Swapping side chains in a minibinder against a BMC domain-containing protein

The starting design is a helical minibinder of 87 residues that lays its second helix across its target, a BMC domain-containing protein, with support from its third and fourth helices. All structures here are computed, and every binding outcome is inferred from them without any measurement.

Target sequence: MKPQQHALGMIETKGVAGLVAAADAAAKTADVRVTLYEKADAGLVTIYVLGEVAAVKASVDAGGEAARQVGQLLATHVIPRPDASLWNMLEKLMPPE

Starting design: SEDELRSLARRFLEADDDDALEYLIRFIAVYYRVKRSITAEELRQVAERVLDVFERWLEDNDDDDDETRAVARKLAERFLRRADELQ

A model of the two together, with the target as the first chain:
């Protein structure tokens, strides 16, 4: 609905240091929304980054680099225009603006 | 919103260890947008709780990781420096 013009970024880390470092760098770098999606088994965690595509790309690059410097980055992804079905699934996880 | 940052700080400070990390991430996400709304005292409490949450995580995972402690210290130190600016 309202996020149809927003990109979705994902940063997956192993452990709390990578997660917090990624969230900090992502939030600091650009005007994006950052949230914790799910605590996975074995300390694997993913944060989601939402906003304009250029902001999301910059934030995911910065957050991924931060997680990599502490040795805990597993993956990053940016979906510039997520499908409506994906966005509907994620909408339940995002606080209202 | 400015009320959201203080609410997240309170939730972070009051959460048990299982929930504290989520509130910390949400606090960080809002912090850079509205950081002047929080008081110095609140931010010092947040910084202390960050250190506690990371140590408990290491204990719960039988982990002795100096790099994880360094991340915690850097974050806490930044919040403390900001708290000094707010006084």
């Amino acid at each position: 609905m309202k996020p149809q013009q927003h990109a979705l970024g994902m940063i997956e880390t192993k452990g709390v240091a990578g997660l917090v470092a990624a969230a900090d760098a992502a939030a600091k770098t650009a005007d994006v929304r950052v949230t914790l999606y799910e605590k996975a088994d074995a300390g694997l965690v993913t944060i989601y980054v939402l906003g304009e595509v250029a902001a999301v790309k910059a934030s995911v690059d910065a957050g991924g680099e931060a997680a990599r410097q502490v040795g805990q980055l597993l993956a990053t992804h940016v979906i510039p225009r997520p499908d409506a079905s994906l966005w509907n699934m994620l909408e339940k996880l995002m606080p209202p603006e | 919103s400015e009320d959201e940052l203080r609410s997240l700080a309170r939730r972070f400070l009051e959460a048990d260890d299982d929930d504290a990390l989520e509130y910390l991430i949400r606090f960080i996400a809002v912090y850079y947008r509205v950081k002047r709304s929080i008081t110095a005292e609140e931010l010092r409490q947040v910084a202390e709780r960050v250190l506690d949450v990371f140590e408990r995580w290491l204990e719960d995972n039988d982990d002795d990781d100096d790099e994880t402690r360094a991340v915690a210290r850097k974050l806490a130190e930044r919040f403390l420096r900001r708290a000094d600016e707010l006084q």

On helix 2, the binder's Leu21 and Ile25 cover a nonpolar patch formed by target Val16, Leu19, Val20 and Ala23, while its Ile28 and Tyr32 meet target Asp24. On helix 3, binder Phe54 and Trp57 lean against target Val16. On helix 4, binder Thr68 and Val71 touch target Ala17, and binder Arg78 forms a salt bridge with target Asp24.

Each step makes one swap in the best binder so far, called the template, and is judged against it.

What happens with alanine in place of Ile25, on helix 2?

Result: The swap is predicted to impair binding and is dropped. Isoleucine rests against target Leu19, Val20 and Ala23, whereas alanine only grazes target Val34. Binder Val71 picks up target Val20, but this apparently cannot make up for the lost nonpolar cover.

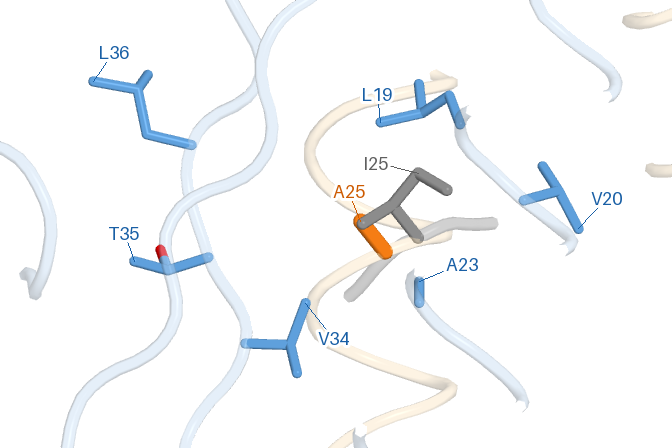
Alanine in place of Ile25 near target Leu19, Val20, Ala23 and Val34, with the old side chain gray, the new one orange and target residues blue. Here and below, any dashes link polar atoms that lie close in one sampled model; the description keeps to bonds found in a majority of the models.

How does the binder fare with tryptophan in place of Tyr32, farther along helix 2?

Result: It scores about level with the template, which stays. Like tyrosine, tryptophan hydrogen-bonds to target Asp24 and lies against target Ala27 and Lys28, so the larger ring seems to do the same job.

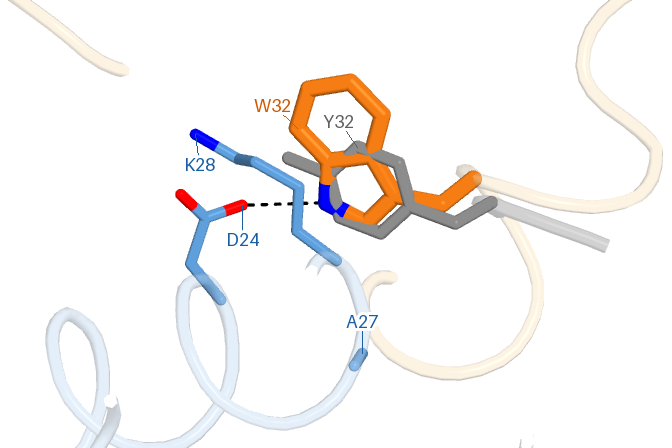
Tryptophan in place of Tyr32, with target Asp24, Ala27 and Lys28.

What does tyrosine in place of Ile28 do on the same helix?

Result: The modelled interaction gets weaker, and isoleucine stays. Tyrosine keeps the contact with target Asp24 and adds target Val20, and nearby binder residues gain contacts too. These gains do not explain the decline, though the bulky ring may fit the space less comfortably.

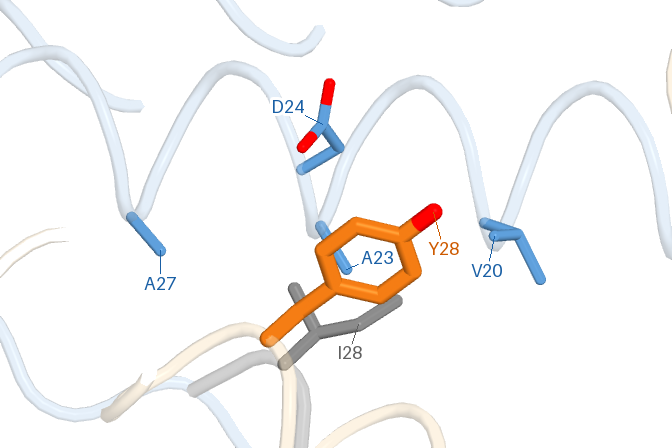
Tyrosine in place of Ile28, with target Val20, Ala23, Asp24 and Ala27.

What follows from alanine in place of Leu75, on helix 4?

Result: This swap is expected to hurt badly and is discarded. Leucine only brushes target Val20 and Asp24, yet with alanine the binder can no longer be placed reliably on the target. One possibility is that leucine supports the packing of the binder's own helices.

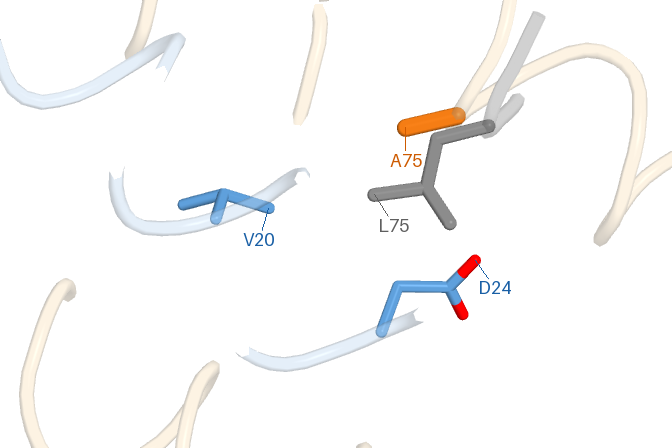
Alanine in place of Leu75, with target Val20 and Asp24.

How does leucine in place of Trp57, on helix 3, compare?

Result: Predicted binding is about the same, so the template stands. Tryptophan covers target Gly15 and Val16, while leucine reaches only Val16. A smaller nonpolar side chain appears sufficient here.

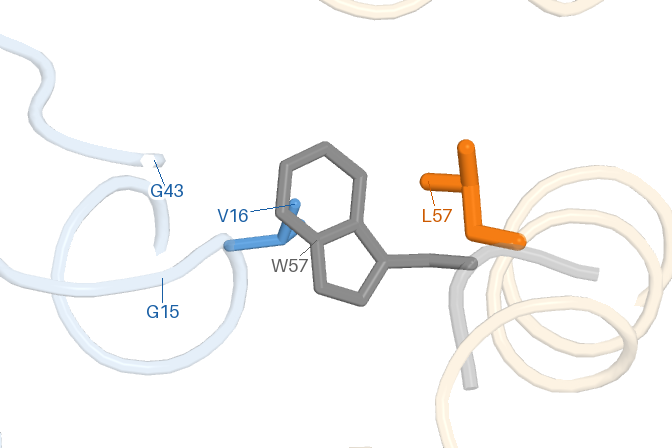
Leucine in place of Trp57, with target Gly15, Val16 and Gly43.

What is the effect of glutamate in place of Ala29, on helix 2?

Result: The modelled interaction holds steady, and the swap is not kept. Glutamate retains alanine's contact with target Val34 and adds a salt bridge to target Arg33, while binder Ile25 loses target Leu19. Surface salt bridges often yield little because both charges must shed water, which may apply here.

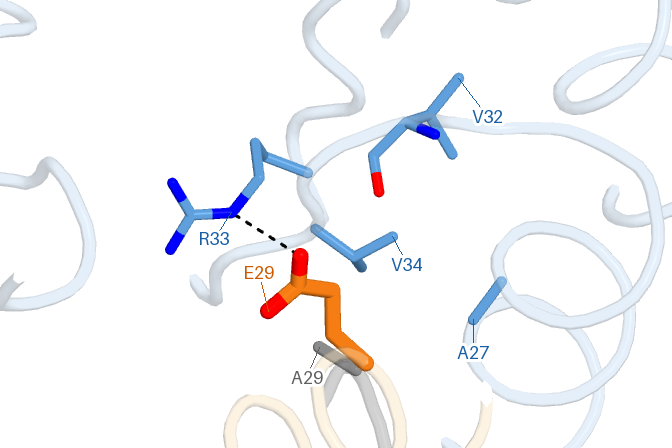
Glutamate in place of Ala29, with target Ala27, Val32, Arg33 and Val34.

Where does aspartate in place of Val71, on helix 4, leave the design?

Result: It scores on a par with the template, which is retained. Valine touches target Ala17 and Val70, and aspartate touches target Val70 and Gly71 in a shifted pose. Helix 2 loses contacts with target Leu19 and Ala23, but new ones with target Ala17, Val20 and Val70 elsewhere on the binder may compensate.

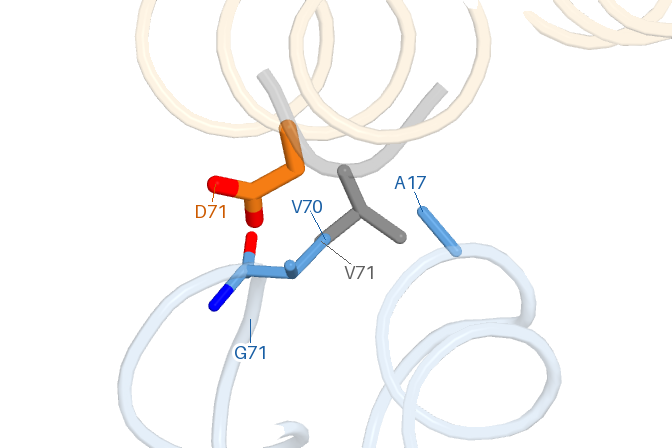
Aspartate in place of Val71, with the old binder laid onto the new pose near target Ala17, Val70 and Gly71.

What comes of tyrosine in place of Phe79, also on helix 4?

Result: The swap is predicted to improve binding, and this design becomes the template. Neither ring makes a lasting contact with the target, but binder Ile28 now reaches target Ala23. The added hydroxyl may act indirectly by adjusting how the helices sit, although the contacts do not establish this.

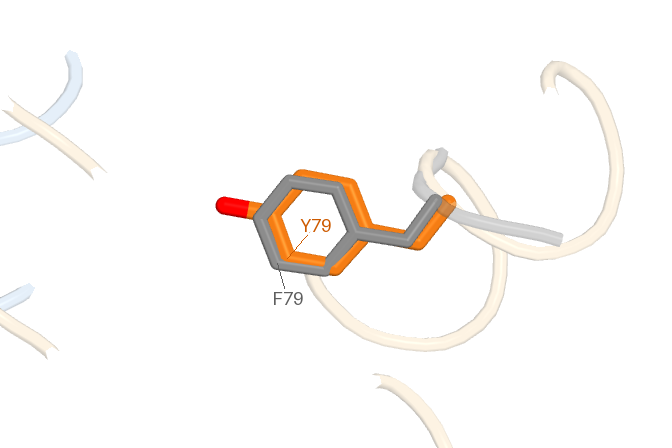
Tyrosine in place of Phe79, with no target residue close enough to be drawn.

With Tyr79 carried forward, what does alanine in place of Ile28 do?

Result: The design scores far below the template and is set aside. Isoleucine fits against target Ala23 and Asp24, whereas alanine just skims target Ala27, and binder Leu21 loses target Leu19. A lone methyl group probably leaves a gap between helix 2 and the target.

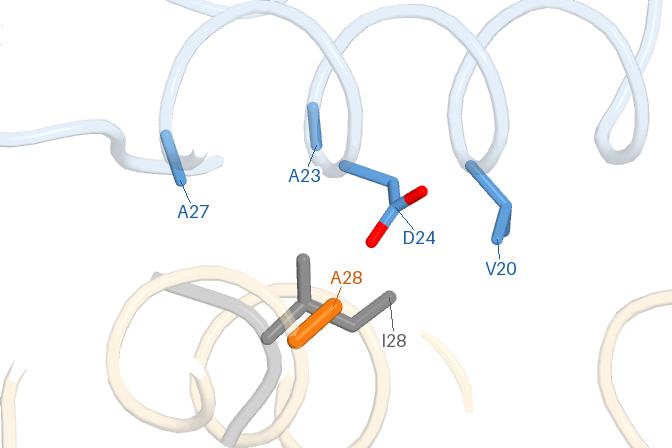
Alanine in place of Ile28, with target Val20, Ala23, Asp24 and Ala27.

How does asparagine in place of Leu21, early in helix 2, turn out?

Result: Little change in binding is expected, and leucine stays. Leucine meets target Val16 and Leu19, while asparagine keeps only Val16. Binder Phe54 loses target Val16 as binder Val71 gains target Ala21. This part of the nonpolar patch seems to tolerate a polar neighbour.

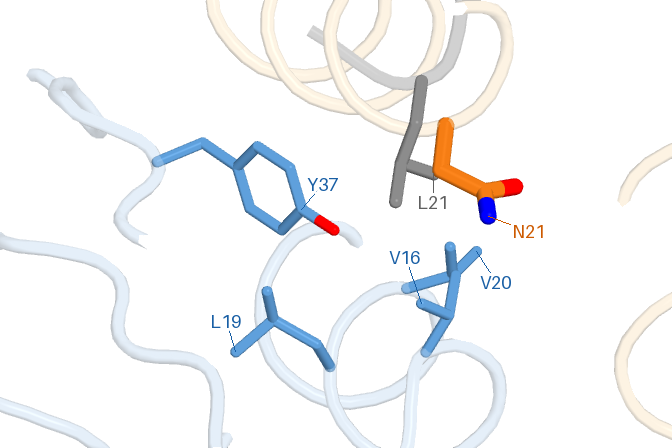
Asparagine in place of Leu21, with target Val16, Leu19, Val20 and Tyr37.

What about threonine in place of Ile28?

Result: The modelled interaction gets much weaker, so the swap is rejected. Threonine still touches target Asp24 but gives up target Ala23, and binder Leu21 loses target Leu19. Threonine branches like isoleucine but is shorter and polar, which suggests that the position needs nonpolar bulk of about isoleucine's size.

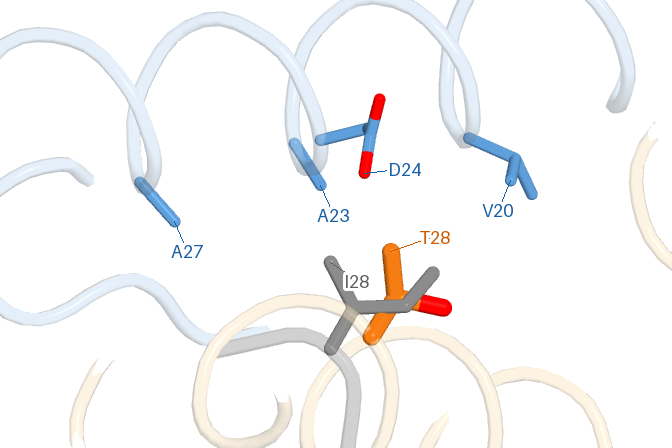
Threonine in place of Ile28, with target Val20, Ala23, Asp24 and Ala27.

What happens with glutamate in place of Tyr32?

Result: This step scores about even, leaving the template unchanged. Glutamate loses the hydrogen bond to target Asp24 and the contact with target Ala27, and it puts a negative charge near that aspartate. Its remaining contact with the positive target Lys28, along with new helix 2 contacts to target Val20 and Thr35, may offset the cost.

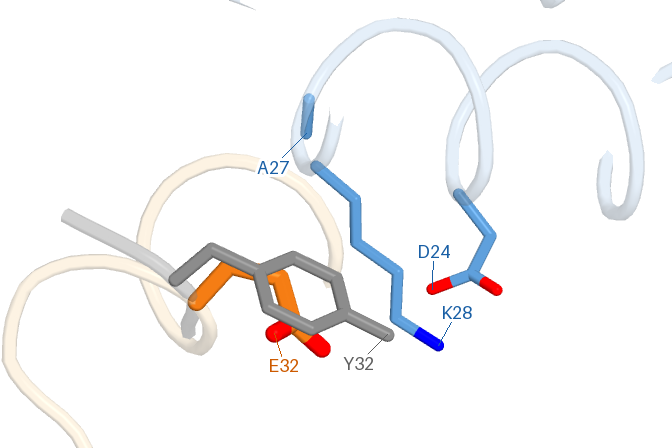
Glutamate in place of Tyr32, with target Asp24, Ala27 and Lys28.

How does the design respond to tryptophan in place of Arg26, on helix 2?

Result: Predicted binding hardly moves, and the swap is left behind. Arginine makes only glancing contact with target Pro95. Tryptophan settles against it and target Thr35, also forming a hydrogen bond to the threonine. The contacts do not explain why this brings no gain.

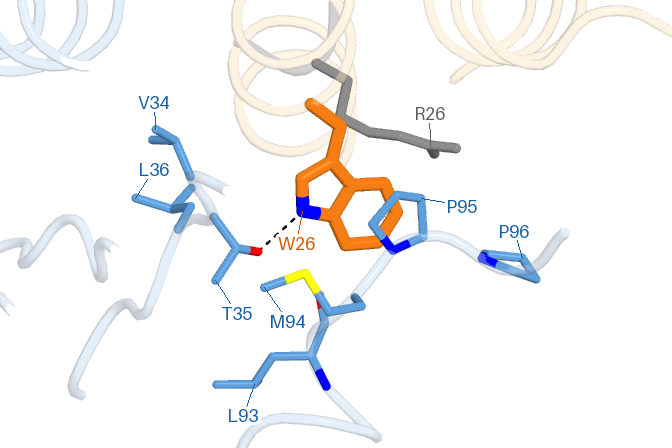
Tryptophan in place of Arg26, with target residues including Thr35, Leu36 and Pro95.

What is the outcome of arginine in place of Tyr32?

Result: This swap is expected to help, and it joins Tyr79 in the template. The hydrogen bond to target Asp24 becomes a salt bridge, and contacts with target Ala27 and Lys28 persist despite the lysine's like charge. Elsewhere, binder Asp18 gains a backbone hydrogen bond to target Lys39, binder Leu21 trades target Leu19 for Leu36 and Lys39, and binder Ile28 loses target Ala23. Since glutamate is tolerated here, the benefit probably reflects arginine's shape and these shifts more than charge alone.

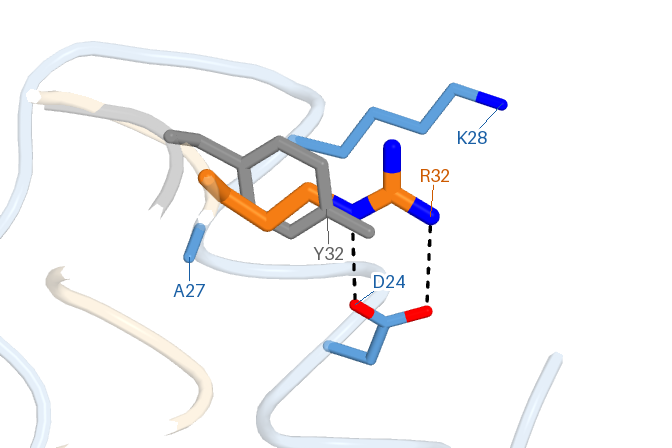
Arginine in place of Tyr32, with target Asp24, Ala27 and Lys28.

What does arginine in place of Ala70 do on helix 4?

Result: The design scores alongside the template and is not adopted. Neither side chain has a consistent contact with the target, so the new charge presumably finds no partner there.

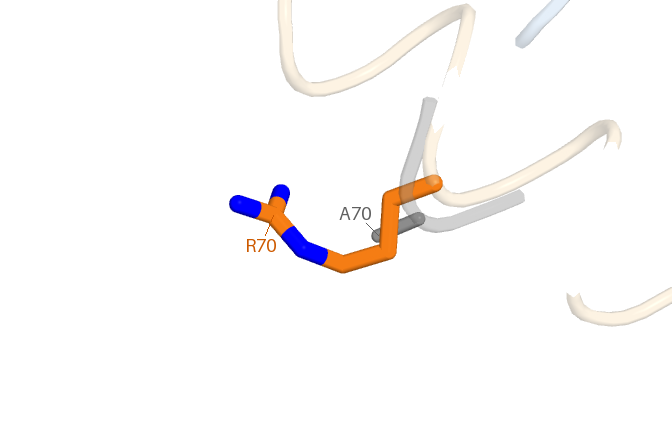
Arginine in place of Ala70, with no target residue near enough to be drawn.

How does glutamate in place of Asp17, in the loop before helix 2, compare?

Result: The modelled interaction is essentially unchanged, and aspartate stays. Its faint touch on target Lys39 disappears with glutamate, while binder Ile25 gains target Ile47. The length of this acidic side chain seems to matter little.

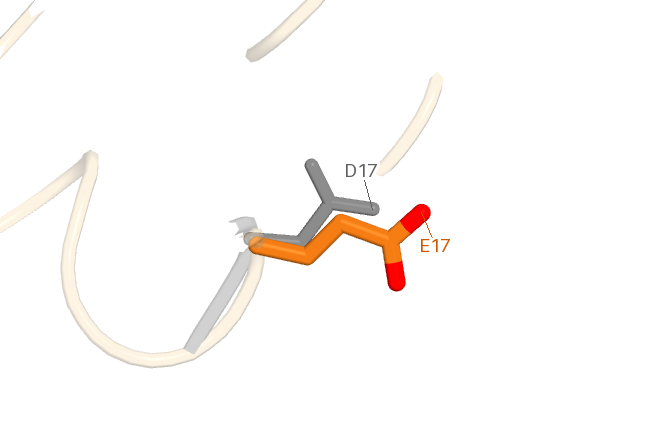
Glutamate in place of Asp17, with no target residue close enough to be shown.

What follows from isoleucine in place of Thr68, on helix 4?

Result: The swap is predicted to impair binding severely and is not kept. In the template, threonine sits lightly beside target Val16 and Ala17. Isoleucine presses on Ala17 and the pose shifts. Some contacts form elsewhere, but binder Asp18 loses its hydrogen bond to target Lys39, and binder Leu21 leaves target Leu36 and Lys39. The extra bulk may push the binder out of its favored position.

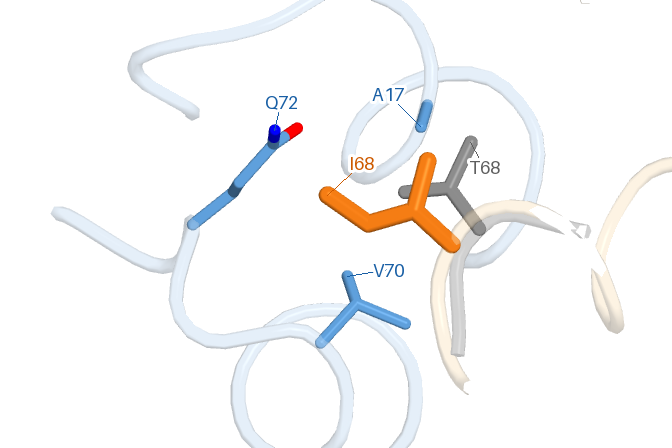
Isoleucine in place of Thr68, with the old binder laid onto the new pose near target Ala17, Val70 and Gln72.

How does the binder fare with lysine in place of Arg32?

Result: It scores below the template, so arginine stays. Lysine keeps both the salt bridge to target Asp24 and the contacts with target Ala27 and Lys28, leaving no obvious cause. Arginine's flat guanidinium group may offer better hydrogen-bond geometry than lysine's single amino group.

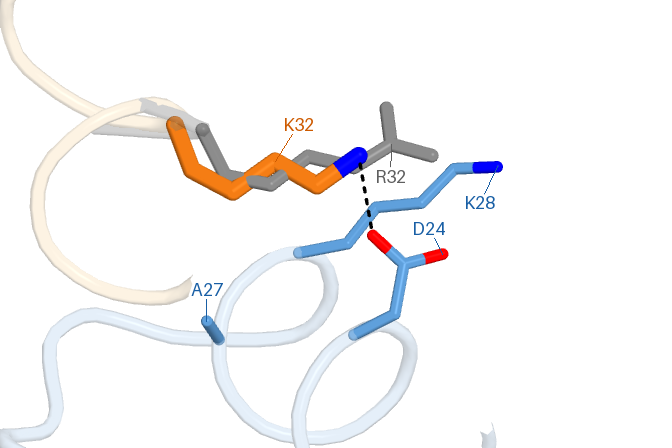
Lysine in place of Arg32, with target Asp24, Ala27 and Lys28.

The best design overall carries tyrosine in place of Phe79 and arginine in place of Tyr32. It scores far above the starting design, and its interface is predicted with confidence.

Final design: SEDELRSLARRFLEADDDDALEYLIRFIAVYRRVKRSITAEELRQVAERVLDVFERWLEDNDDDDDETRAVARKLAERYLRRADELQ

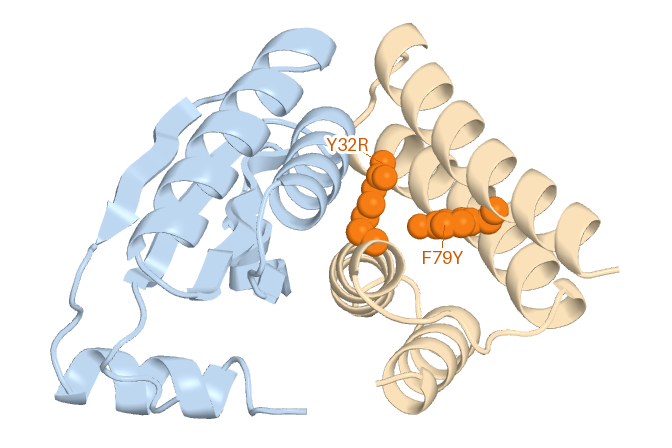
The whole final complex, with the target pale blue, the binder pale orange and the side chains that differ from the start as orange spheres.

The predictions favor a binder that covers the target's nonpolar patch from Val16 to Ala23 and pairs with target Asp24 beside it. Binder positions 25 and 28 do best with isoleucine among the residues tried. Arginine is preferred at position 32, where it joins binder Arg78 in bridging to target Asp24. Binder Phe54 lies on target Val16 and Val20, though neither it nor Arg78 is tested by a swap. Leucine at position 75 and tyrosine at 79 are also favored, despite little or no direct contact.

Binder positions 21, 26, 29, 57 and 71 touch the target, yet each tolerates the one alternative tried, and added contacts alone do not ensure a predicted gain. The predictions argue against shrinking binder positions 25, 28 or 75 to alanine, putting threonine or tyrosine at 28, enlarging Thr68 to isoleucine, or treating lysine as an equal substitute for Arg32.